Mutating a nanobody against a peptidase S24/S26 domain

The target is a peptidase S24/S26A/S26B/S26C domain-containing protein from Alphaproteobacteria.

Target sequence: MSVSPFPSRSWAFEFCCGFPSPADDWIEDAIDVSRLVVTNPAATFLWRASGDCMTPTILDGDYLVCDRSLAPVSGEVVVAVVDGEPTVKRLTYVAGRPALSHDNPRALPFTPDPQSEISIWGVVAWSLRAHRPNR

Starting nanobody, numbered sequentially along the chain: QVQLVESGGGLVQAGGSLRLSCAASGFTFENSLFRWYRQAPGKEREWVAAIMDDESSTYYADSVKGRFTISRDNAKNTVYLQMNSLKPEDTAVYYCNVFVFEPLRLAEQYWGQGTQVTVSA

Predicted starting complex, target first:
């Protein structure tokens, strides 16, 4: 049994876990992670995701970088307030009207009571996921 | 430390009024989403009302619309629940709840200890 340091190039799987080649650009420009994820510090807030309604896009325990200065656009993830409860949802437009949905195909559809009061609190620009469990 | 202290509960006759207060400390009051919840004996806690940080966006459960008004006084760091036309089914422990959000900080949720409201027939 041999171990290769590189993925096999035998067929369509070769790009599943690849990275761009960073060597030429890495040395000249360091990445400041906070500037990467925070565009407007005064309007940027952090939330901790809970539950599985946005699985696999957002998992339980992910950190959400939410920017309140952004106008929501169809297809974006938002923090919404639904009957006073902050929650994370996908914003889309159906027949020109805004709609909120879960990304999890196994979750019950988001079907709020017609009298439910809903507002968009901010746009989720990033989600950050730790792969090492948080202590 | 974030603290929420409810007050203003008591015994009142049906049709009467009470005003609950939630005095808040330990955070920038303006950076908050406040809610009132209530829990009757043997029942699950239920949401009653919410007020956003912009003071004008208010939300109410159907069971209290038109009777209850949530408000906030940023100068006094206090949230109010004005309860009018009270009914025996409004009898519960009322809890103040807050989501605190500040720029570049993790949003966190806090609960008060509750205040009893009893509405007699």
């Amino acid at each position: 049994m041999s171990v290769s340091p590189f993925p096999s190039r035998s067929w369509a799987f070769e790009f599943c876990c690849g990275f761009p080649s960073p060597a030429d650009d890495w040395i000249e420009d360091a990445i400041d992670v906070s500037r990467l994820v925070v565009t407007n510090p005064a309007a940027t807030f952090l939330w901790r995701a809970s539950g599985d309604c946005m699985t696999p896009t957002i998992l339980d325990g992910d950190y959400l970088v939410c920017d309140r200065s952004l106008a929501p656009v169809s297809g974006e993830v938002v923090v919404a307030v639904v009957d006073g409860e902050p929650t994370v949802k996908r914003l889309t437009y159906v027949a020109g009207r805004p709609a909120l949905s879960h990304d999890n195909p196994r979750a019950l559809p988001f079907t709020p009571d017609p009298q439910s009061e809903i507002s968009i609190w901010g746009v989720v620009a990033w989600s950050l996921r730790a792969h090492r469990p948080n202590r | 430390q974030v603290q929420l202290v409810e007050s203003g509960g008591g015994l009142v006759q049906a049709g009467g009024s009470l005003r609950l207060s939630c005095a808040a400390s330990g955070f920038t009051f303006e950076n908050s989403l406040f809610r009132w919840y209530r829990q009757a004996p043997g029942k699950e806690r239920e949401w009653v009302a919410a007020i956003m940080d912009d003071e004008s966006s208010t939300y109410y459960a159907d069971s209290v619309k038109g009777r209850f008004t949530i408000s906030r006084d940023n100068a006094k760091n206090t949230v109010y629940l004005q309860m009018n036309s009270l009914k025996p089914e409004d009898t519960a422990v009322y809890y103040c709840n807050v989501f605190v959000f500040e720029p570049l900080r993790l949003a966190e949720q806090y609960w008060g200890q509750g205040t009893q409201v009893t509405v007699s027939a």

All structures and outcomes here are computed rather than measured, and real binding may differ.

1. The nanobody's Tyr59, in CDR2, rests against target Glu117 and hydrogen-bonds to target Ser119. What happens when Tyr59Ile removes its ring and hydroxyl? Result: The mutation is predicted to be tolerated, and with no gain the starting design remains the current lead. Isoleucine keeps the contact with Glu117 but cannot bond to Ser119, which suggests that this hydrogen bond contributes little.

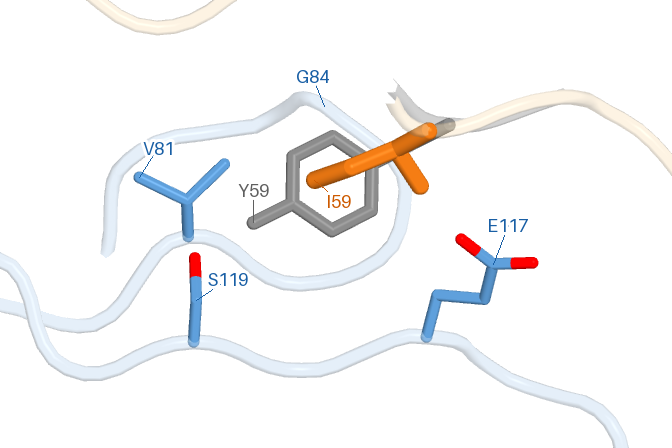
Tyr59Ile with target Val81, Gly84, Glu117 and Ser119, showing the old side chain in gray, the new one in orange and the target's residues in blue. The close-ups each come from a single predicted structure, whose polar contacts are dashed; the discussion ignores those that don't recur across predictions.

2. Met52, also in the nanobody's CDR2, lies against target Val81. How does the larger aromatic side chain of Met52Trp fare? Result: This mutant scores below the current lead and is set aside. Tryptophan touches Val81 and also reaches target Pro86 and Trp121, so extra contacts do not guarantee a better design. The rigid ring may fit less comfortably than flexible methionine.

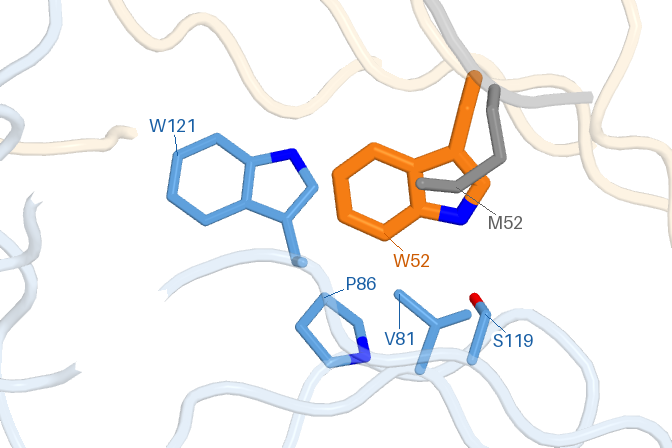
Met52Trp with target Val81, Pro86, Ser119 and Trp121.

3. Thr58 of the nanobody's CDR2 only grazes target Glu117. What does Thr58Lys, which adds a positive charge, do? Result: Predicted binding is essentially unchanged, and the current lead stays. The lysine makes no lasting contact with the target, so the opposite charges apparently never pair up.

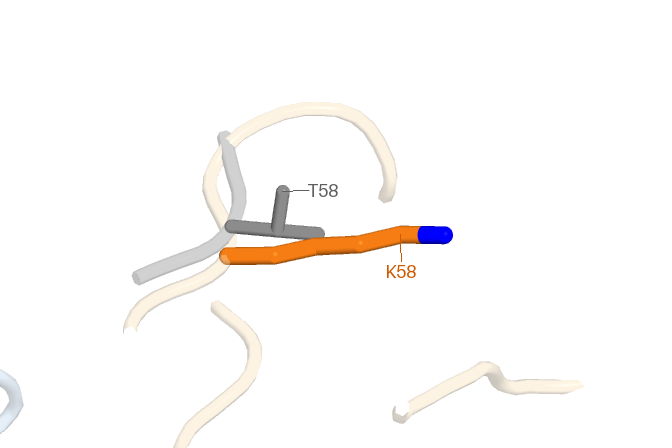
Thr58Lys, with no target residue close enough to be drawn.

4. The nanobody's Asp53, in CDR2, forms a salt bridge with target Arg68. What follows from reversing its charge with Asp53Arg? Result: Predicted binding is far weaker, and the mutation is dropped. Arg53 finds no stable partner, and neighboring Met52 loses its contact with target Val81. Replacing an attraction with two positive charges probably pushes this part of the loop away from the target.

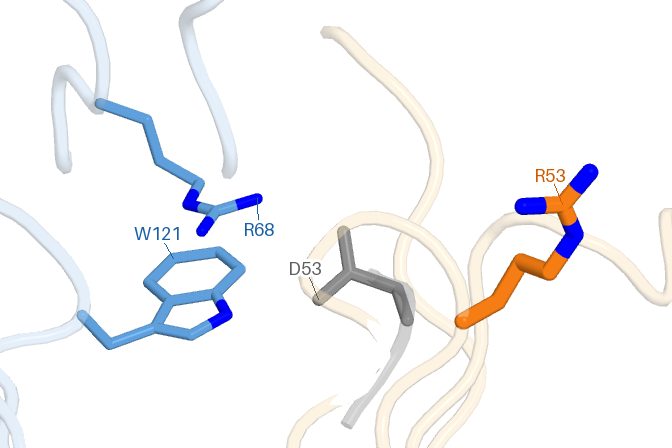
Asp53Arg with target Arg68 and Trp121.

5. Arg35, in the nanobody's CDR1, hydrogen-bonds to the backbone of target Gly84 and forms a salt bridge with target Glu85. How does Arg35Gln, polar but neutral, compare? Result: The mutation is predicted to be damaging, so arginine stays. Glutamine keeps the hydrogen bond and sits against Gly84, but the salt bridge is gone and the nanobody's Leu33 comes off target Pro86. The hydrogen bond alone seems insufficient without the charge pair.

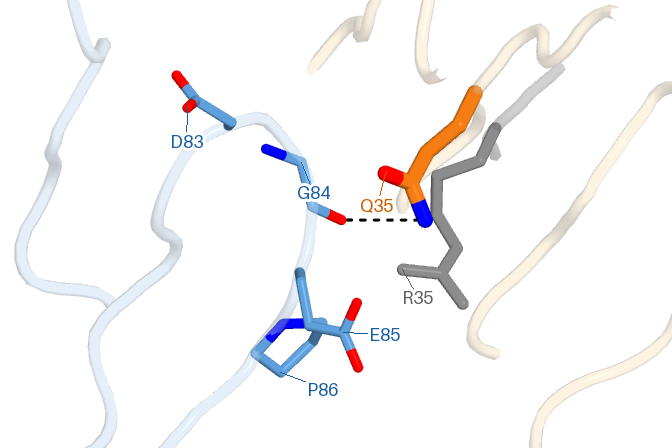
Arg35Gln with target Asp83, Gly84, Glu85 and Pro86.

6. In the nanobody's CDR3, Phe99 nestles against target Trp47 and Pro86. What comes of enlarging its ring with Phe99Trp? Result: The mutant scores above the current lead and takes its place. Tryptophan has the same two partners, and its broader face probably covers them more fully. Both the target's indole and its proline ring are natural surfaces for an aromatic side chain to lie on.

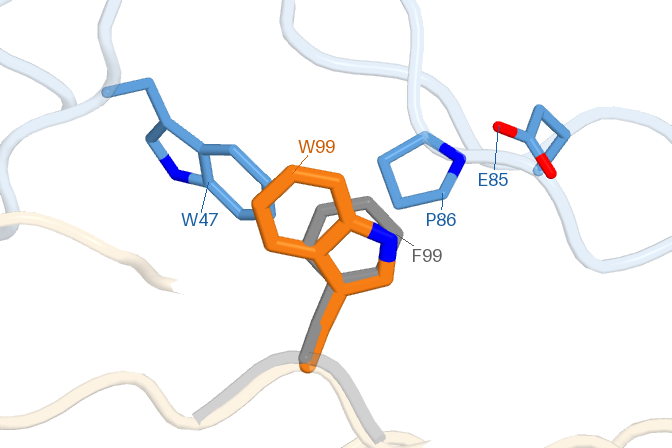
Phe99Trp with target Trp47, Glu85 and Pro86.

7. The nanobody now has Trp99 against target Trp47 and Pro86. What is the effect of Trp99Asp, which puts a small acidic side chain there? Result: It is predicted to be severely damaging, and Trp99 is kept. Aspartate loses the target's Trp47 and only brushes Pro86. Target Val81 gains a contact with the nanobody's Tyr59 but loses one with its Leu33. The likely cost is uncovering a nonpolar patch and placing a charge beside it.

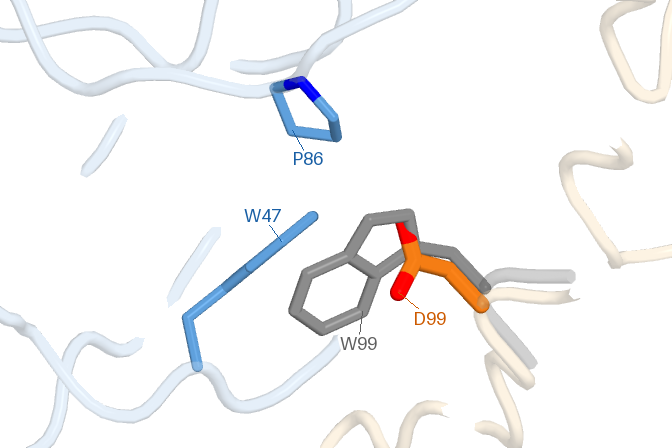
Trp99Asp with target Trp47 and Pro86.

8. Phe34, in the nanobody's CDR1, has no persistent contact with the target. Does Phe34Met make a difference? Result: The mutant scores about level with the current lead and is not carried forward. Methionine does not engage the target either. This side chain probably faces the nanobody's own core, where another hydrophobic residue can serve.

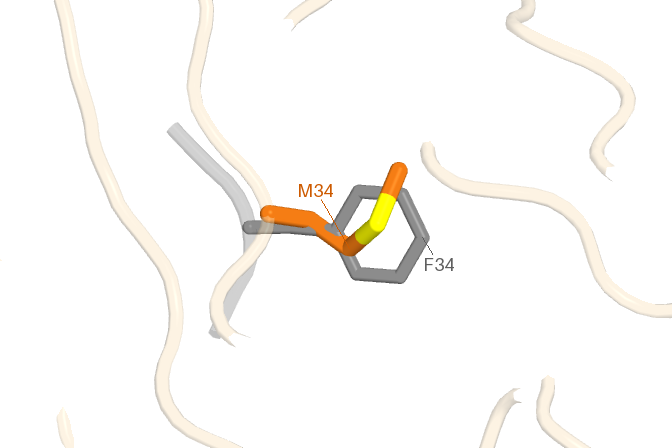
Phe34Met, with no target residue close enough to be drawn.

9. Ser57, in the nanobody's CDR2, likewise makes no lasting target contact. Does the methyl group added by Ser57Thr matter? Result: Predicted binding is stronger, and this mutant becomes the current lead, carrying Thr57 along with Trp99. Threonine only skims target Ser119, while the nanobody's Tyr59 gains a contact with target Val81. The branched side chain may steady CDR2, though such small contact changes do not fully explain the gain.

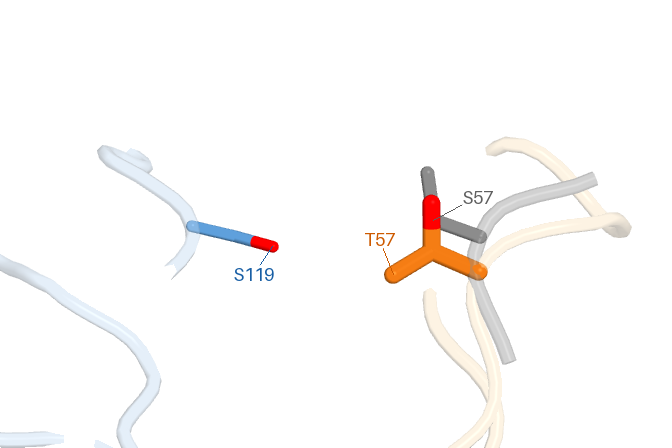
Ser57Thr with target Ser119.

10. Glu102, in the nanobody's CDR3, lightly touches target Thr44 and Phe45. How does the design respond to Glu102Pro, which constrains the backbone? Result: The mutant scores far below the current lead and is discarded. Proline retains only a faint contact with Phe45. The nanobody's Phe101 picks up target Trp47, but its Arg105 loses a backbone hydrogen bond with target Leu46. Proline has a fixed ring and no amide hydrogen, so it probably distorts the stretch of CDR3 that pairs with the target's strand.

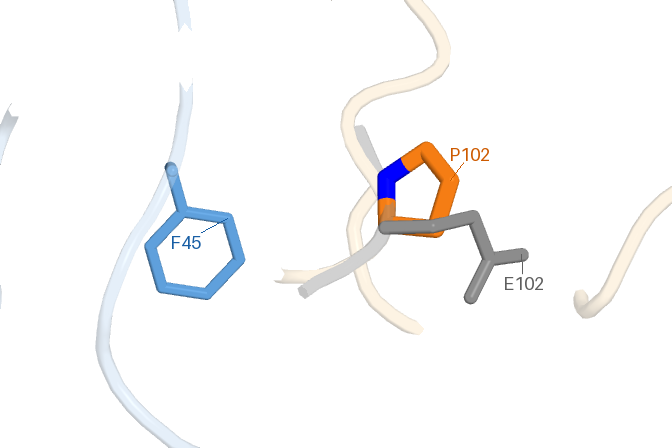
Glu102Pro with target Phe45.

11. The nanobody's Asp53 still pairs with target Arg68. What if Asp53Gly removes the side chain altogether? Result: Predicted binding is weaker, though the drop is smaller than with arginine, and Asp53 stays. Glycine has no steady hold on the target. Elsewhere, the nanobody's Tyr37 gains a hydrogen bond to target Glu85 and its Phe101 meets target Trp47, without making up the loss. Together, the two mutants suggest that losing the salt bridge is costly and that a bulky like charge adds to the cost.

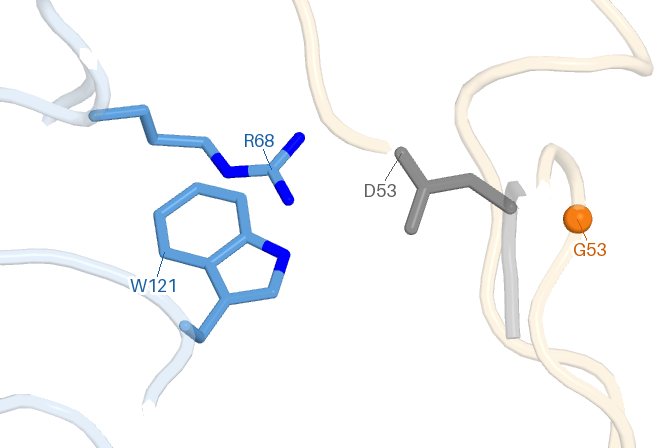
Asp53Gly with target Arg68 and Trp121.

12. Leu106, in the nanobody's CDR3, fits against target Leu46, Trp47, Arg48 and Tyr63. What does shortening it with Leu106Val do? Result: The mutation is predicted to be tolerated but offers no advantage, so the current lead keeps leucine. Valine no longer reaches the target's Trp47 or Arg48, yet still meets Leu46 and Tyr63. Those two hydrophobic contacts may be the ones that count.

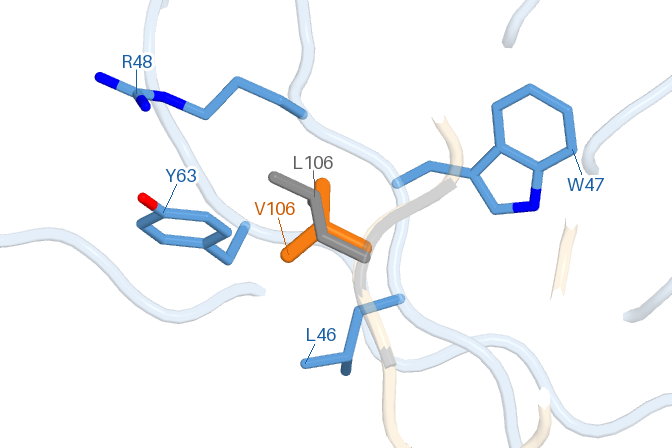
Leu106Val with target Leu46, Trp47, Arg48 and Tyr63.

13. Starting again from the nanobody's Leu106 and the same target partners, how does Leu106Gly, with no side chain, fare? Result: It scores below the current lead and is not kept. Glycine makes only marginal contact with target Leu46, and the nanobody's Met52 slips off target Val81. Since valine is accepted, the position seems to need some hydrophobic bulk, and glycine's flexibility may also loosen the loop.

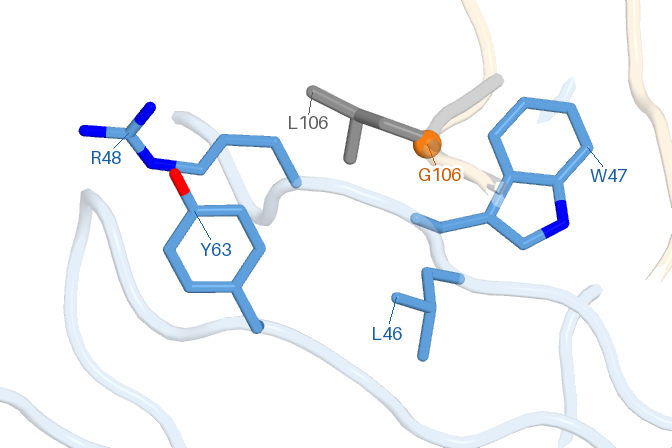
Leu106Gly with target Leu46, Trp47, Arg48 and Tyr63.

14. The nanobody's Arg35 still engages the backbone of target Gly84 and the charge of target Glu85. What happens with Arg35Tyr, which offers a ring and a hydroxyl? Result: The mutation is predicted to be strongly damaging, and the current lead is unchanged. Like glutamine, tyrosine hydrogen-bonds to Gly84 and lies against it but forms no salt bridge. The nanobody's Leu33 now loses both target Val81 and Pro86, so the stiff ring may displace CDR1 on top of the cost of the missing charge.

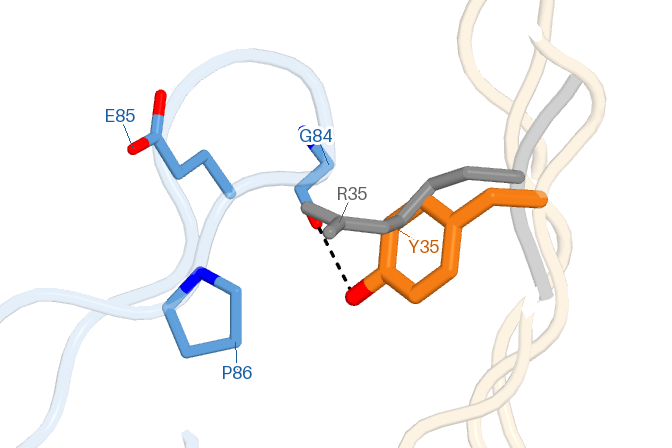
Arg35Tyr with target Gly84, Glu85 and Pro86.

15. Phe101, in the nanobody's CDR3, sits against target Phe45 and Trp121. How does the larger ring of Phe101Trp compare? Result: The mutation is predicted to be advantageous, and this mutant becomes the current lead. Tryptophan keeps both aromatic partners. As at position 99, a wider ring probably makes fuller use of an existing hydrophobic site.

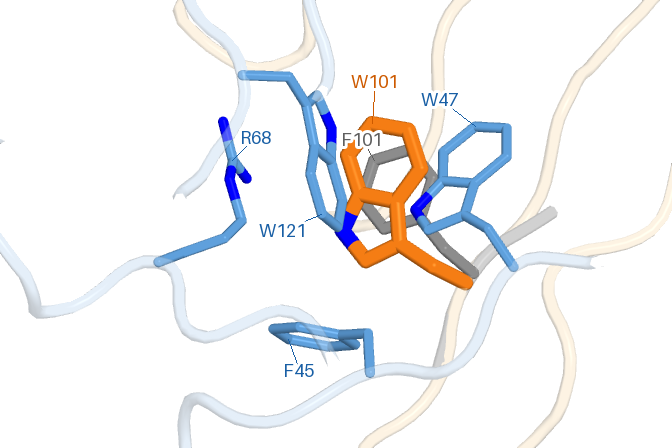
Phe101Trp with target Phe45, Trp47, Arg68 and Trp121.

The best design overall carries Ser57Thr, Phe99Trp and Phe101Trp. It scores far above the starting nanobody, and its interface is predicted with confidence.

Final sequence: QVQLVESGGGLVQAGGSLRLSCAASGFTFENSLFRWYRQAPGKEREWVAAIMDDESTTYYADSVKGRFTISRDNAKNTVYLQMNSLKPEDTAVYYCNVWVWEPLRLAEQYWGQGTQVTVSA

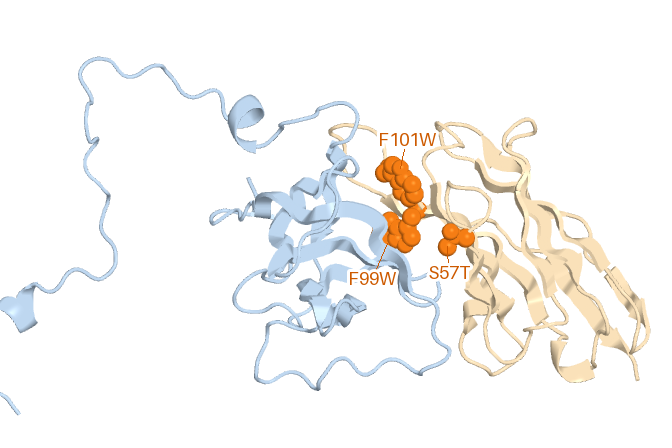
The whole final complex, with the target in pale blue, the nanobody in pale orange and the side chains that differ from the start as orange spheres.

What does this target want from a binder? The predictions favor large aromatic side chains at two CDR3 positions: Trp99 against target Trp47 and Pro86, and Trp101 against target Phe45 and Trp121. Further along CDR3, the nanobody's Leu104, Arg105 and Ala107 make backbone hydrogen bonds with target Thr44 and Leu46, an arrangement that appears worth preserving. Position 106 needs a hydrophobic side chain facing target Leu46 and Tyr63, and either leucine or valine serves.

The predictions also favor two charge pairs, nanobody Arg35 with target Glu85 and nanobody Asp53 with target Arg68, since every replacement tried at either position scores lower. In CDR2, threonine is preferred to serine at 57, and methionine to tryptophan at 52. Nanobody positions 34, 58 and 59 each accept the one substitution tried, without benefit.

The changes to avoid, by these predictions, are removing or reversing the paired charges, an acidic residue at 99, proline at 102, glycine at 106, and assuming that a bigger side chain helps simply because it touches more of the target.